Q: The site on this Streptomyces serine hydrolase mixes exposed strand backbone, aromatic rings and charges of both signs. How does a nanobody make up for the water it displaces from such a surface?

The target sequence is: MQHGEGAFVAHTGTDVYGPGKVLGVDGESRRVRFVYFVATIAARDLRPASASEEVWVRARLRERAQRYGGQW

The starting binder is: QVQLVESGGGLVQAGGSLRLSCAASGFTISTRTTGWYRQAPGKQRELVAAINYDGDLIYADFVEGRFTISRGNAKNTVYLQMNSLSVEDTAVYYCATSRNKFAITGADYWGQGTQVTVSS

Folding the sequences together gives this model.
């Protein structure tokens, strides 16, 4: 199964989303938490985040979760 | 010529549901990013939900799982199902489209809007 829950990913077709974290799996789709929005993206349009991308997004999601609460 | 016509707005009590429709003409909805934006009195227009041209579904954080965007390609129409509505959802809802852009970067063409009013 590509990109399971908790995996850090990025969109293969654009860099405007930045990296994100998979919140859930629904068939061929992934629900992904990016820094400022949530998106549903086909698994085939995602790739693993690089190590530097993962470090970056972990920090941003942690910062926003501490500041705003809720799901991150 | 691109044309977007919103419908389905109205008055609803808190906790209720509405379904908005955006009928498109002058382009095929599967070839462009189309989405819903809203503007409440005294606030700036903000993204609610979008379907990007590649099929990605985008939701603003305030949606919190309450709204669902979808499209009916046979009817060339984009829908917004809105559940668990609250007073804070009161706004004019606009359908908008963007040529080859992802919705988070904005939209190029806008419908006239449909009013959604949620009473407590």
């Amino acid at each position: 199964m590509q990109h399971g829950e908790g995996a850090f990913v990025a969109h293969t077709g654009t860099d405007v989303y930045g990296p994100g974290k998979v919140l859930g799996v629904d068939g061929e789709s992934r629900r992904v938490r990016f820094v400022y929005f949530v998106a549903t993206i086909a698994a085939r349009d995602l790739r693993p985040a690089s190590a530097s991308e993962e470090v970056w997004v972990r920090a941003r999601l942690r910062e926003r979760a501490q500041r705003y609460g809720g799901q991150w | 010529q691109v044309q977007l016509v919103e419908s389905g707005g109205g008055l609803v009590q808190a906790g209720g549901s509405l379904r908005l429709s955006c009928a498109a003409s002058g382009f095929t909805i599967s070839t462009r990013t189309t989405g819903w934006y809203r503007q409440a009195p005294g606030k700036q227009r903000e993204l609610v939900a979008a379907i990007n041209y590649d099929g990605d579904l985008i939701y603003a954080d305030f949606v919190e799982g309450r709204f669902t965007i979808s499209r009916g390609n046979a009817k060339n129409t984009v829908y917004l199902q809105m559940n668990s509505l609250s007073v804070e959802d009161t706004a004019v809802y606009y359908c908008a489209t963007s040529r080859n852009k992802f919705a988070i970067t904005g939209a190029d063409y806008w419908g006239q809007g449909t009013q959604v009013t949620v009473s407590s």

A: It offers partners for each kind of group. Binder L57 and Y59 pair with the backbone of a target strand, N52 and D56 supply hydrogen bonds, I58, F102 and I104 provide packing, and D61 forms salt bridges. All structures and outcomes here are computed predictions, not measurements. Numbering runs sequentially along each chain and follows no antibody scheme.

Q: The first step is D to R at position 54, in CDR2, where the aspartate only grazes target H11 and D45. Is the variant predicted to outperform the starting binder?

A: Yes, by a wide margin. R54 forms a salt bridge with target D45, so the gain probably comes from putting a positive charge where a negative one lay near that acid. This becomes the working design.

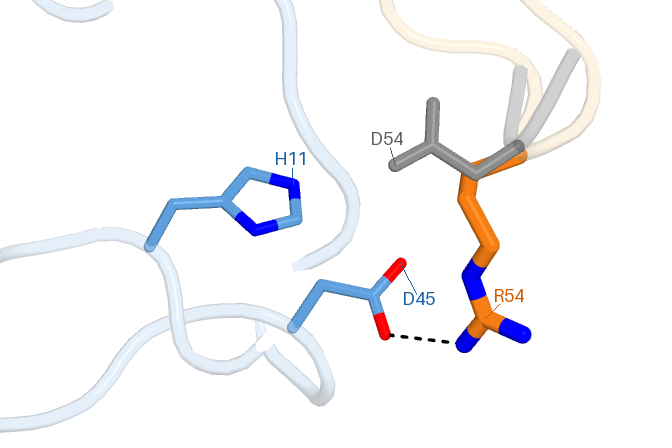
D to R at position 54, with the old side chain gray, the new one orange, and target H11 and D45 blue. In every panel, a dashed line is a polar contact in that particular model; only those that persist from model to model count as bonds in the text.

Q: Binder I58, also in CDR2, rests against target Y17 and F37. Does I to N at position 58 weaken the modelled interaction?

A: Yes, severely, so I58 stays. No reliable binding arrangement emerges. A polar amide is probably a poor substitute for hydrocarbon beside those aromatic rings.

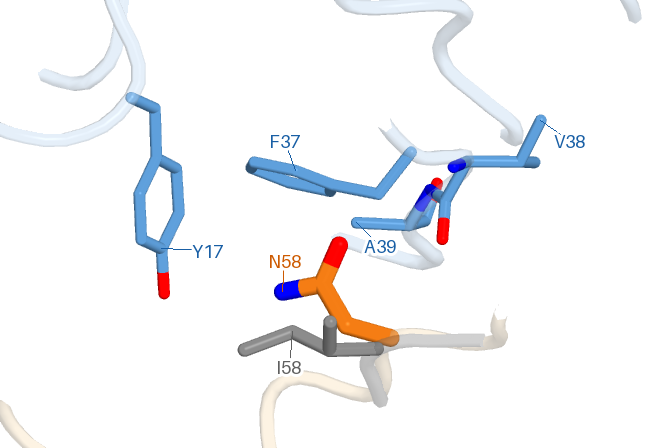
I to N at position 58, overlaid on the earlier pose, with target Y17, F37, V38 and A39.

Q: Its neighbour L57 lies against target T40, and their backbones share a hydrogen bond. With L to T at position 57, is the binder expected to hold on any differently?

A: Yes, it loses much of its predicted hold, and its placement becomes uncertain. Threonine is shorter and more polar, so it may fail to reproduce leucine's fit. L57 is kept.

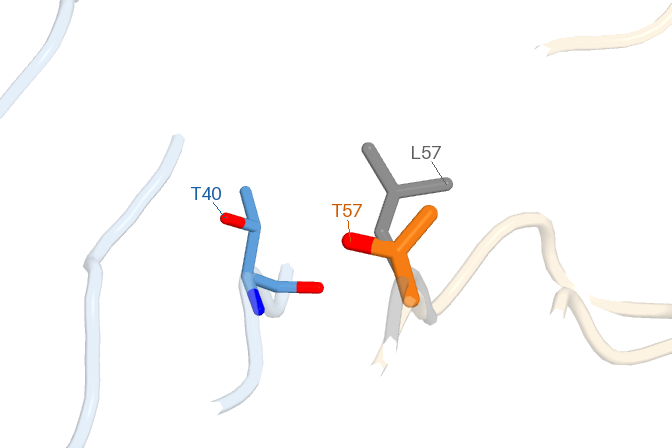
L to T at position 57, overlaid on the earlier pose, with target T40.

Q: L to Y at position 57 replaces that same leucine beside target T40 with a ring. Does this variant outperform the working design in the predictions?

A: No, it falls far short and is dropped. There is no dependable complex to inspect, but a long, flat side chain may not fit where the branched leucine does.

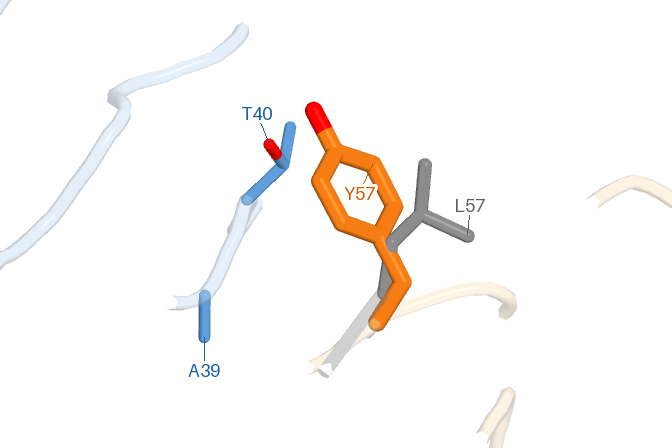
L to Y at position 57, overlaid on the earlier pose, with target A39 and T40.

Q: Does L to E at position 57, which brings a charge to the contact with target T40, weaken the computed interaction?

A: Yes, greatly, and leucine remains. The binder's position is unresolved. Glutamate has the same backbone groups to offer, which suggests that the pairing also needs a suitable side chain.

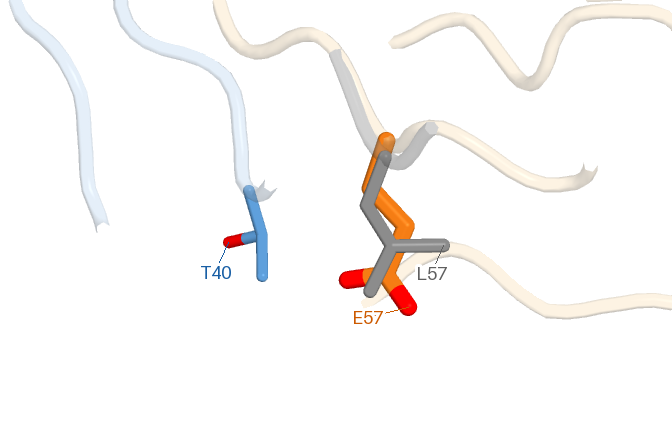
L to E at position 57, with target T40.

Q: Binder I29, in CDR1, makes no consistent contact with the target. If we swap in I to V at position 29, does the predicted hold change?

A: Yes, the binder is expected to hold on better, and V29 joins the working design. Valine has no lasting contact either, so the interface does not explain the gain.

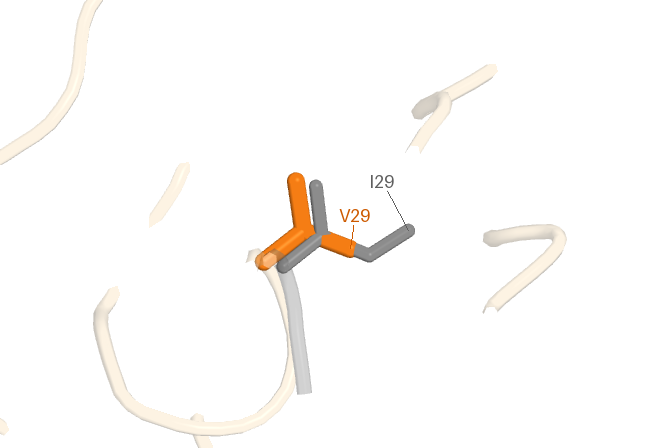
I to V at position 29, with no target residue close enough to draw.

Q: In CDR3, F102 nestles against target H11, G13, T14 and Y17. Is F to Q at position 102 predicted to outperform the working design?

A: No, it underperforms, so F102 stays. Q102 hydrogen-bonds to target T14, and binder R54 now leans on target H11. These gains apparently cannot repay the loss of the ring's broad packing.

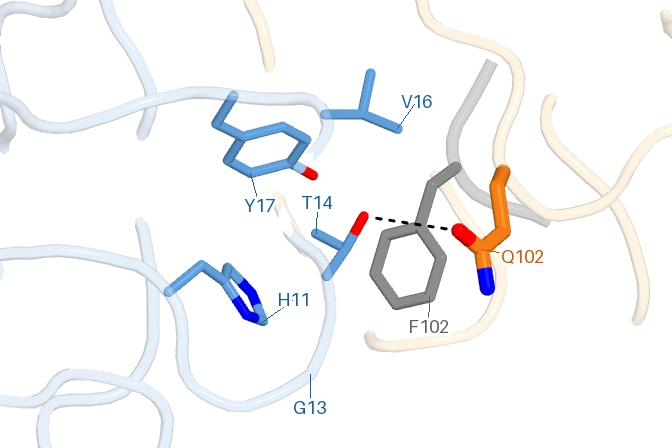
F to Q at position 102, with target H11, G13, T14, V16 and Y17.

Q: I to V at position 58 shortens the side chain that meets target Y17 and F37. Does it weaken the modelled interaction?

A: Yes, sharply, and the mutation is set aside. Although valine is only one carbon smaller, the variant cannot be placed with confidence. Being hydrophobic seems insufficient without isoleucine's reach and shape.

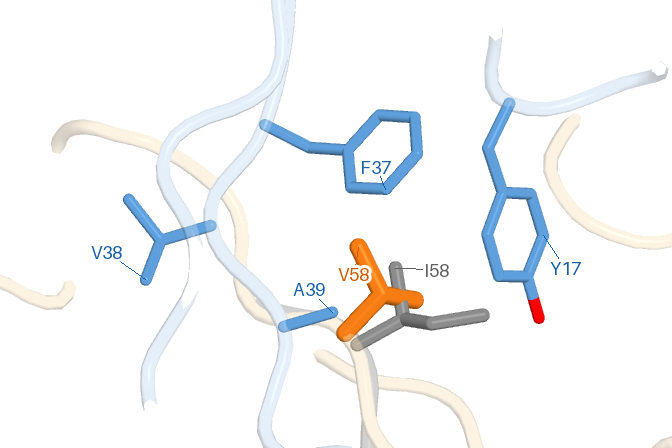
I to V at position 58, overlaid on the earlier pose, with target Y17, F37, V38 and A39.

Q: L to A at position 57 trims the side chain against target T40 to a methyl group. Is the binder expected to hold on any differently?

A: Yes, its predicted hold is far poorer, with no trustworthy arrangement, so L57 stays. Leucine's packing may be what steadies the backbone pairing, and alanine would offer little of it.

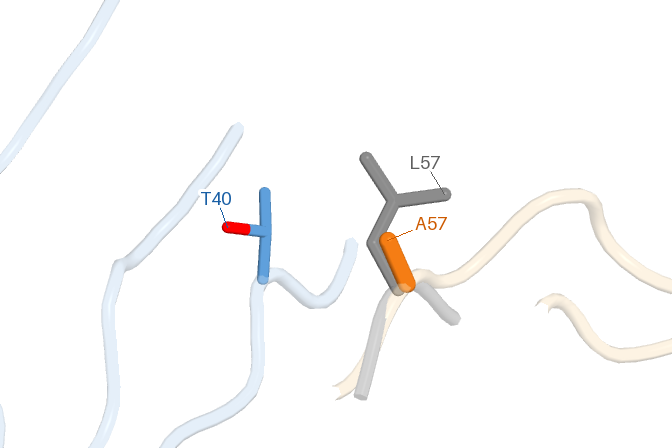
L to A at position 57, overlaid on the earlier pose, with target T40.

Q: Binder Y59, in CDR2, bonds backbone to backbone with target V38. Does Y to F at position 59 outperform the working design in predicted binding?

A: No, they perform about alike, and Y59 is retained. F59 makes the same backbone hydrogen bond, so the tyrosine hydroxyl appears to add little.

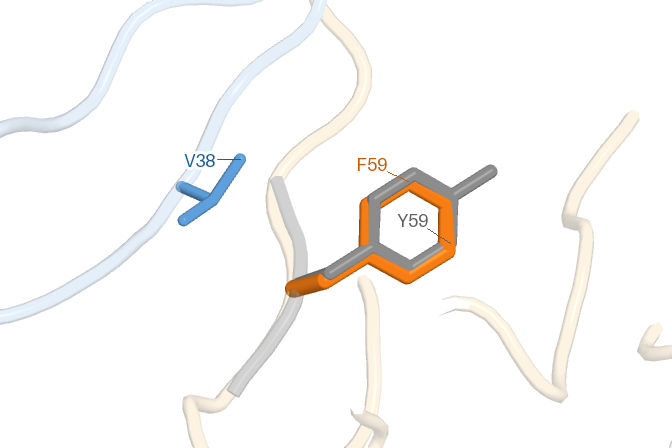
Y to F at position 59, with target V38.

Q: Does I to W at position 58, enlarging the residue that touches target Y17 and F37, weaken the computed interaction?

A: Yes, heavily, and no convincing complex is found. The indole may be too bulky for the space. Since asparagine and valine also fare badly, this spot seems selective for both size and polarity. I58 stays.

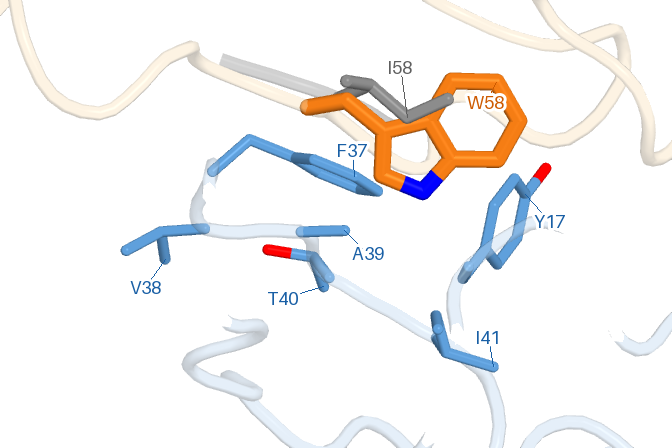
I to W at position 58, with target Y17 and F37 through I41.

Q: F to S at position 102 exchanges the ring against target H11, G13, T14 and Y17 for a small polar group. Does the modelled hold change?

A: Yes, much of it is lost, and F102 is kept. S102 merely brushes target V16, although binder R54 again picks up packing with target H11. As with glutamine, the missing ring is the likely cause, and serine lacks even glutamine's hydrogen bond.

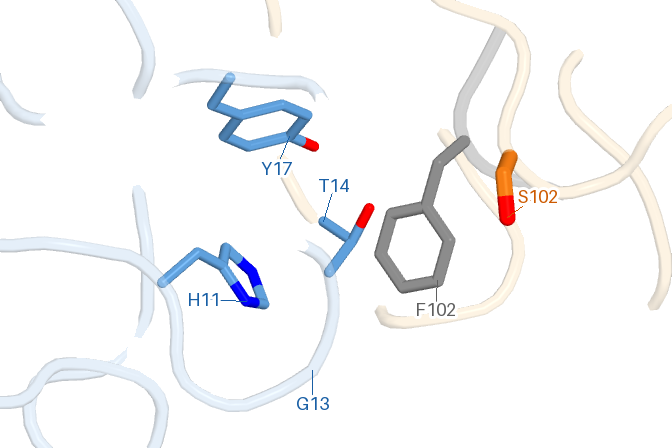
F to S at position 102, with target H11, G13, T14 and Y17.

Q: Binder I104, in CDR3, sits against target V16, Y17 and F37. Is I to M at position 104 expected to outperform the working design?

A: No, it underperforms, so isoleucine remains. M104 keeps no persistent contact with the target. Its flexible, unbranched chain probably settles less readily onto this hydrophobic patch.

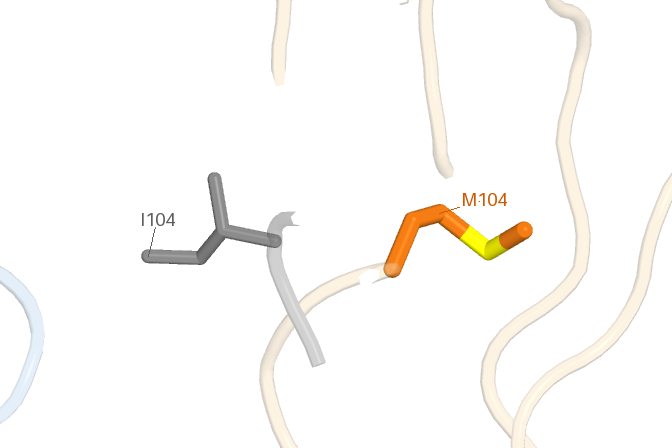
I to M at position 104, with the old binder overlaid on the new pose and no target residue close enough to draw.

Q: In CDR2, D56 hydrogen-bonds to target H11 and Y17, presses against Y17 and I41, and lies near the like charge of D45. Does D to W at position 56 weaken the predicted interaction?

A: Yes, drastically, and D56 stays. The variant has no well-defined placement. Tryptophan removes the charge repulsion, but it probably gives up the carboxylate's hydrogen bonds and crowds the site.

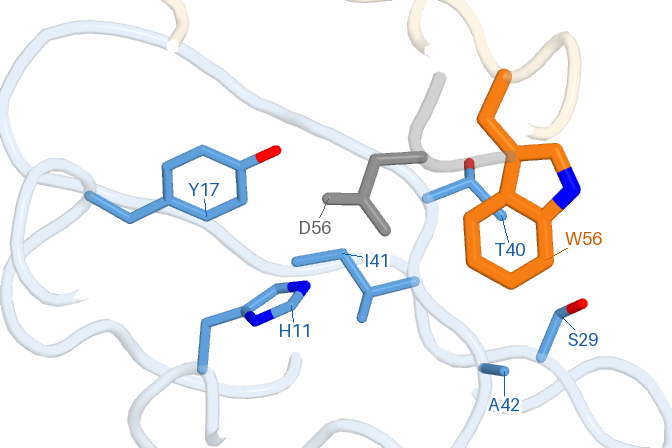
D to W at position 56, with target H11, Y17, S29, T40, I41 and A42.

Q: Next to it, binder G55 makes only glancing contact with target T40. With G to D at position 55, is the binder expected to hold on any differently?

A: Yes, it is predicted to hold on better, and D55 enters the working design. The aspartate also just skims target T40, so the contacts give no explanation. Replacing glycine might restrain the loop, but that is conjecture.

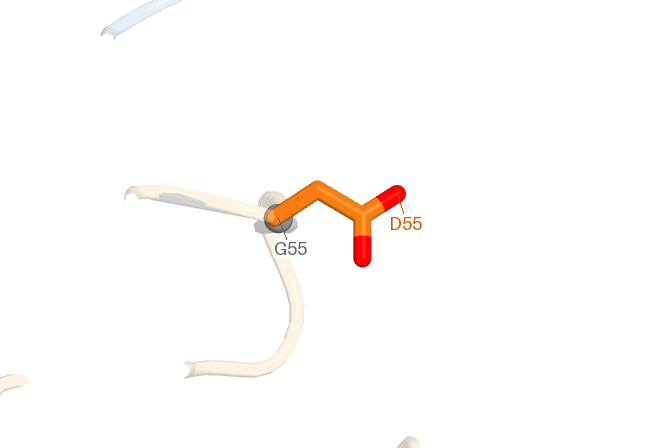
G to D at position 55, with no target residue close enough to draw.

Q: D to N at position 56 neutralises the acid that bonds to target H11 and Y17, touches I41 and sits near D45. Does this variant outperform the working design in the predictions?

A: No, it underperforms badly and is not carried forward. N56 hydrogen-bonds to target H11 and D45 and still meets I41, but loses both its bond and its packing with Y17. Elsewhere, binder F102 gains a backbone hydrogen bond to target Y17, while binder I104 loses contact with target V16. Aspartate's engagement of Y17 seems to matter more than relief from the nearby like charge.

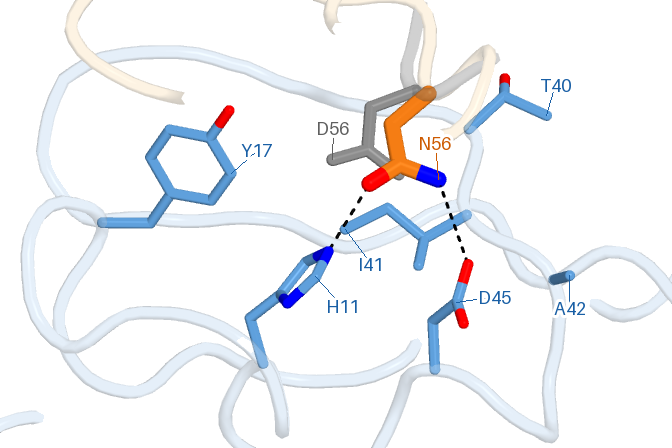
D to N at position 56, with target H11, Y17, T40, I41, A42 and D45.

Q: Which design ranks highest overall?

A: The one carrying D to R at position 54, I to V at position 29 and G to D at position 55. It is predicted to bind far better than the start, with a confidently modelled interface.

Its sequence is: QVQLVESGGGLVQAGGSLRLSCAASGFTVSTRTTGWYRQAPGKQRELVAAINYRDDLIYADFVEGRFTISRGNAKNTVYLQMNSLSVEDTAVYYCATSRNKFAITGADYWGQGTQVTVSS

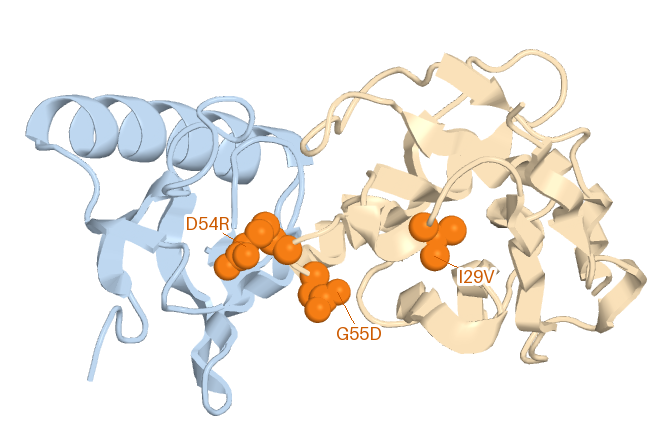
The whole final complex, with the target pale blue, the binder pale orange and the side chains that differ from the start as orange spheres.

Q: What does this target want from a binder?

A: The predictions favor a CDR2 that pairs its backbone with target T40 and V38 through positions 57 and 59. Leucine is preferred at 57, while tyrosine or phenylalanine serves at 59. Around target Y17, they favor aspartate at 56 for hydrogen bonding, isoleucine at 58 and 104 for packing that extends to target F37, and a phenylalanine ring at 102.

Arginine at 54 suits target D45, despite lying near target R44. Binder V29 and D55 help for reasons the contacts leave open. Binder N52 bonds to target Y17, and framework D61 forms salt bridges with target R33 and R64, though no step tests either.

The changes to avoid, by these predictions, are smaller, bulkier or more polar side chains at 57 and 58, polar replacements for the ring at 102, methionine at 104, and loss of the carboxylate at 56, even to an amide of similar shape.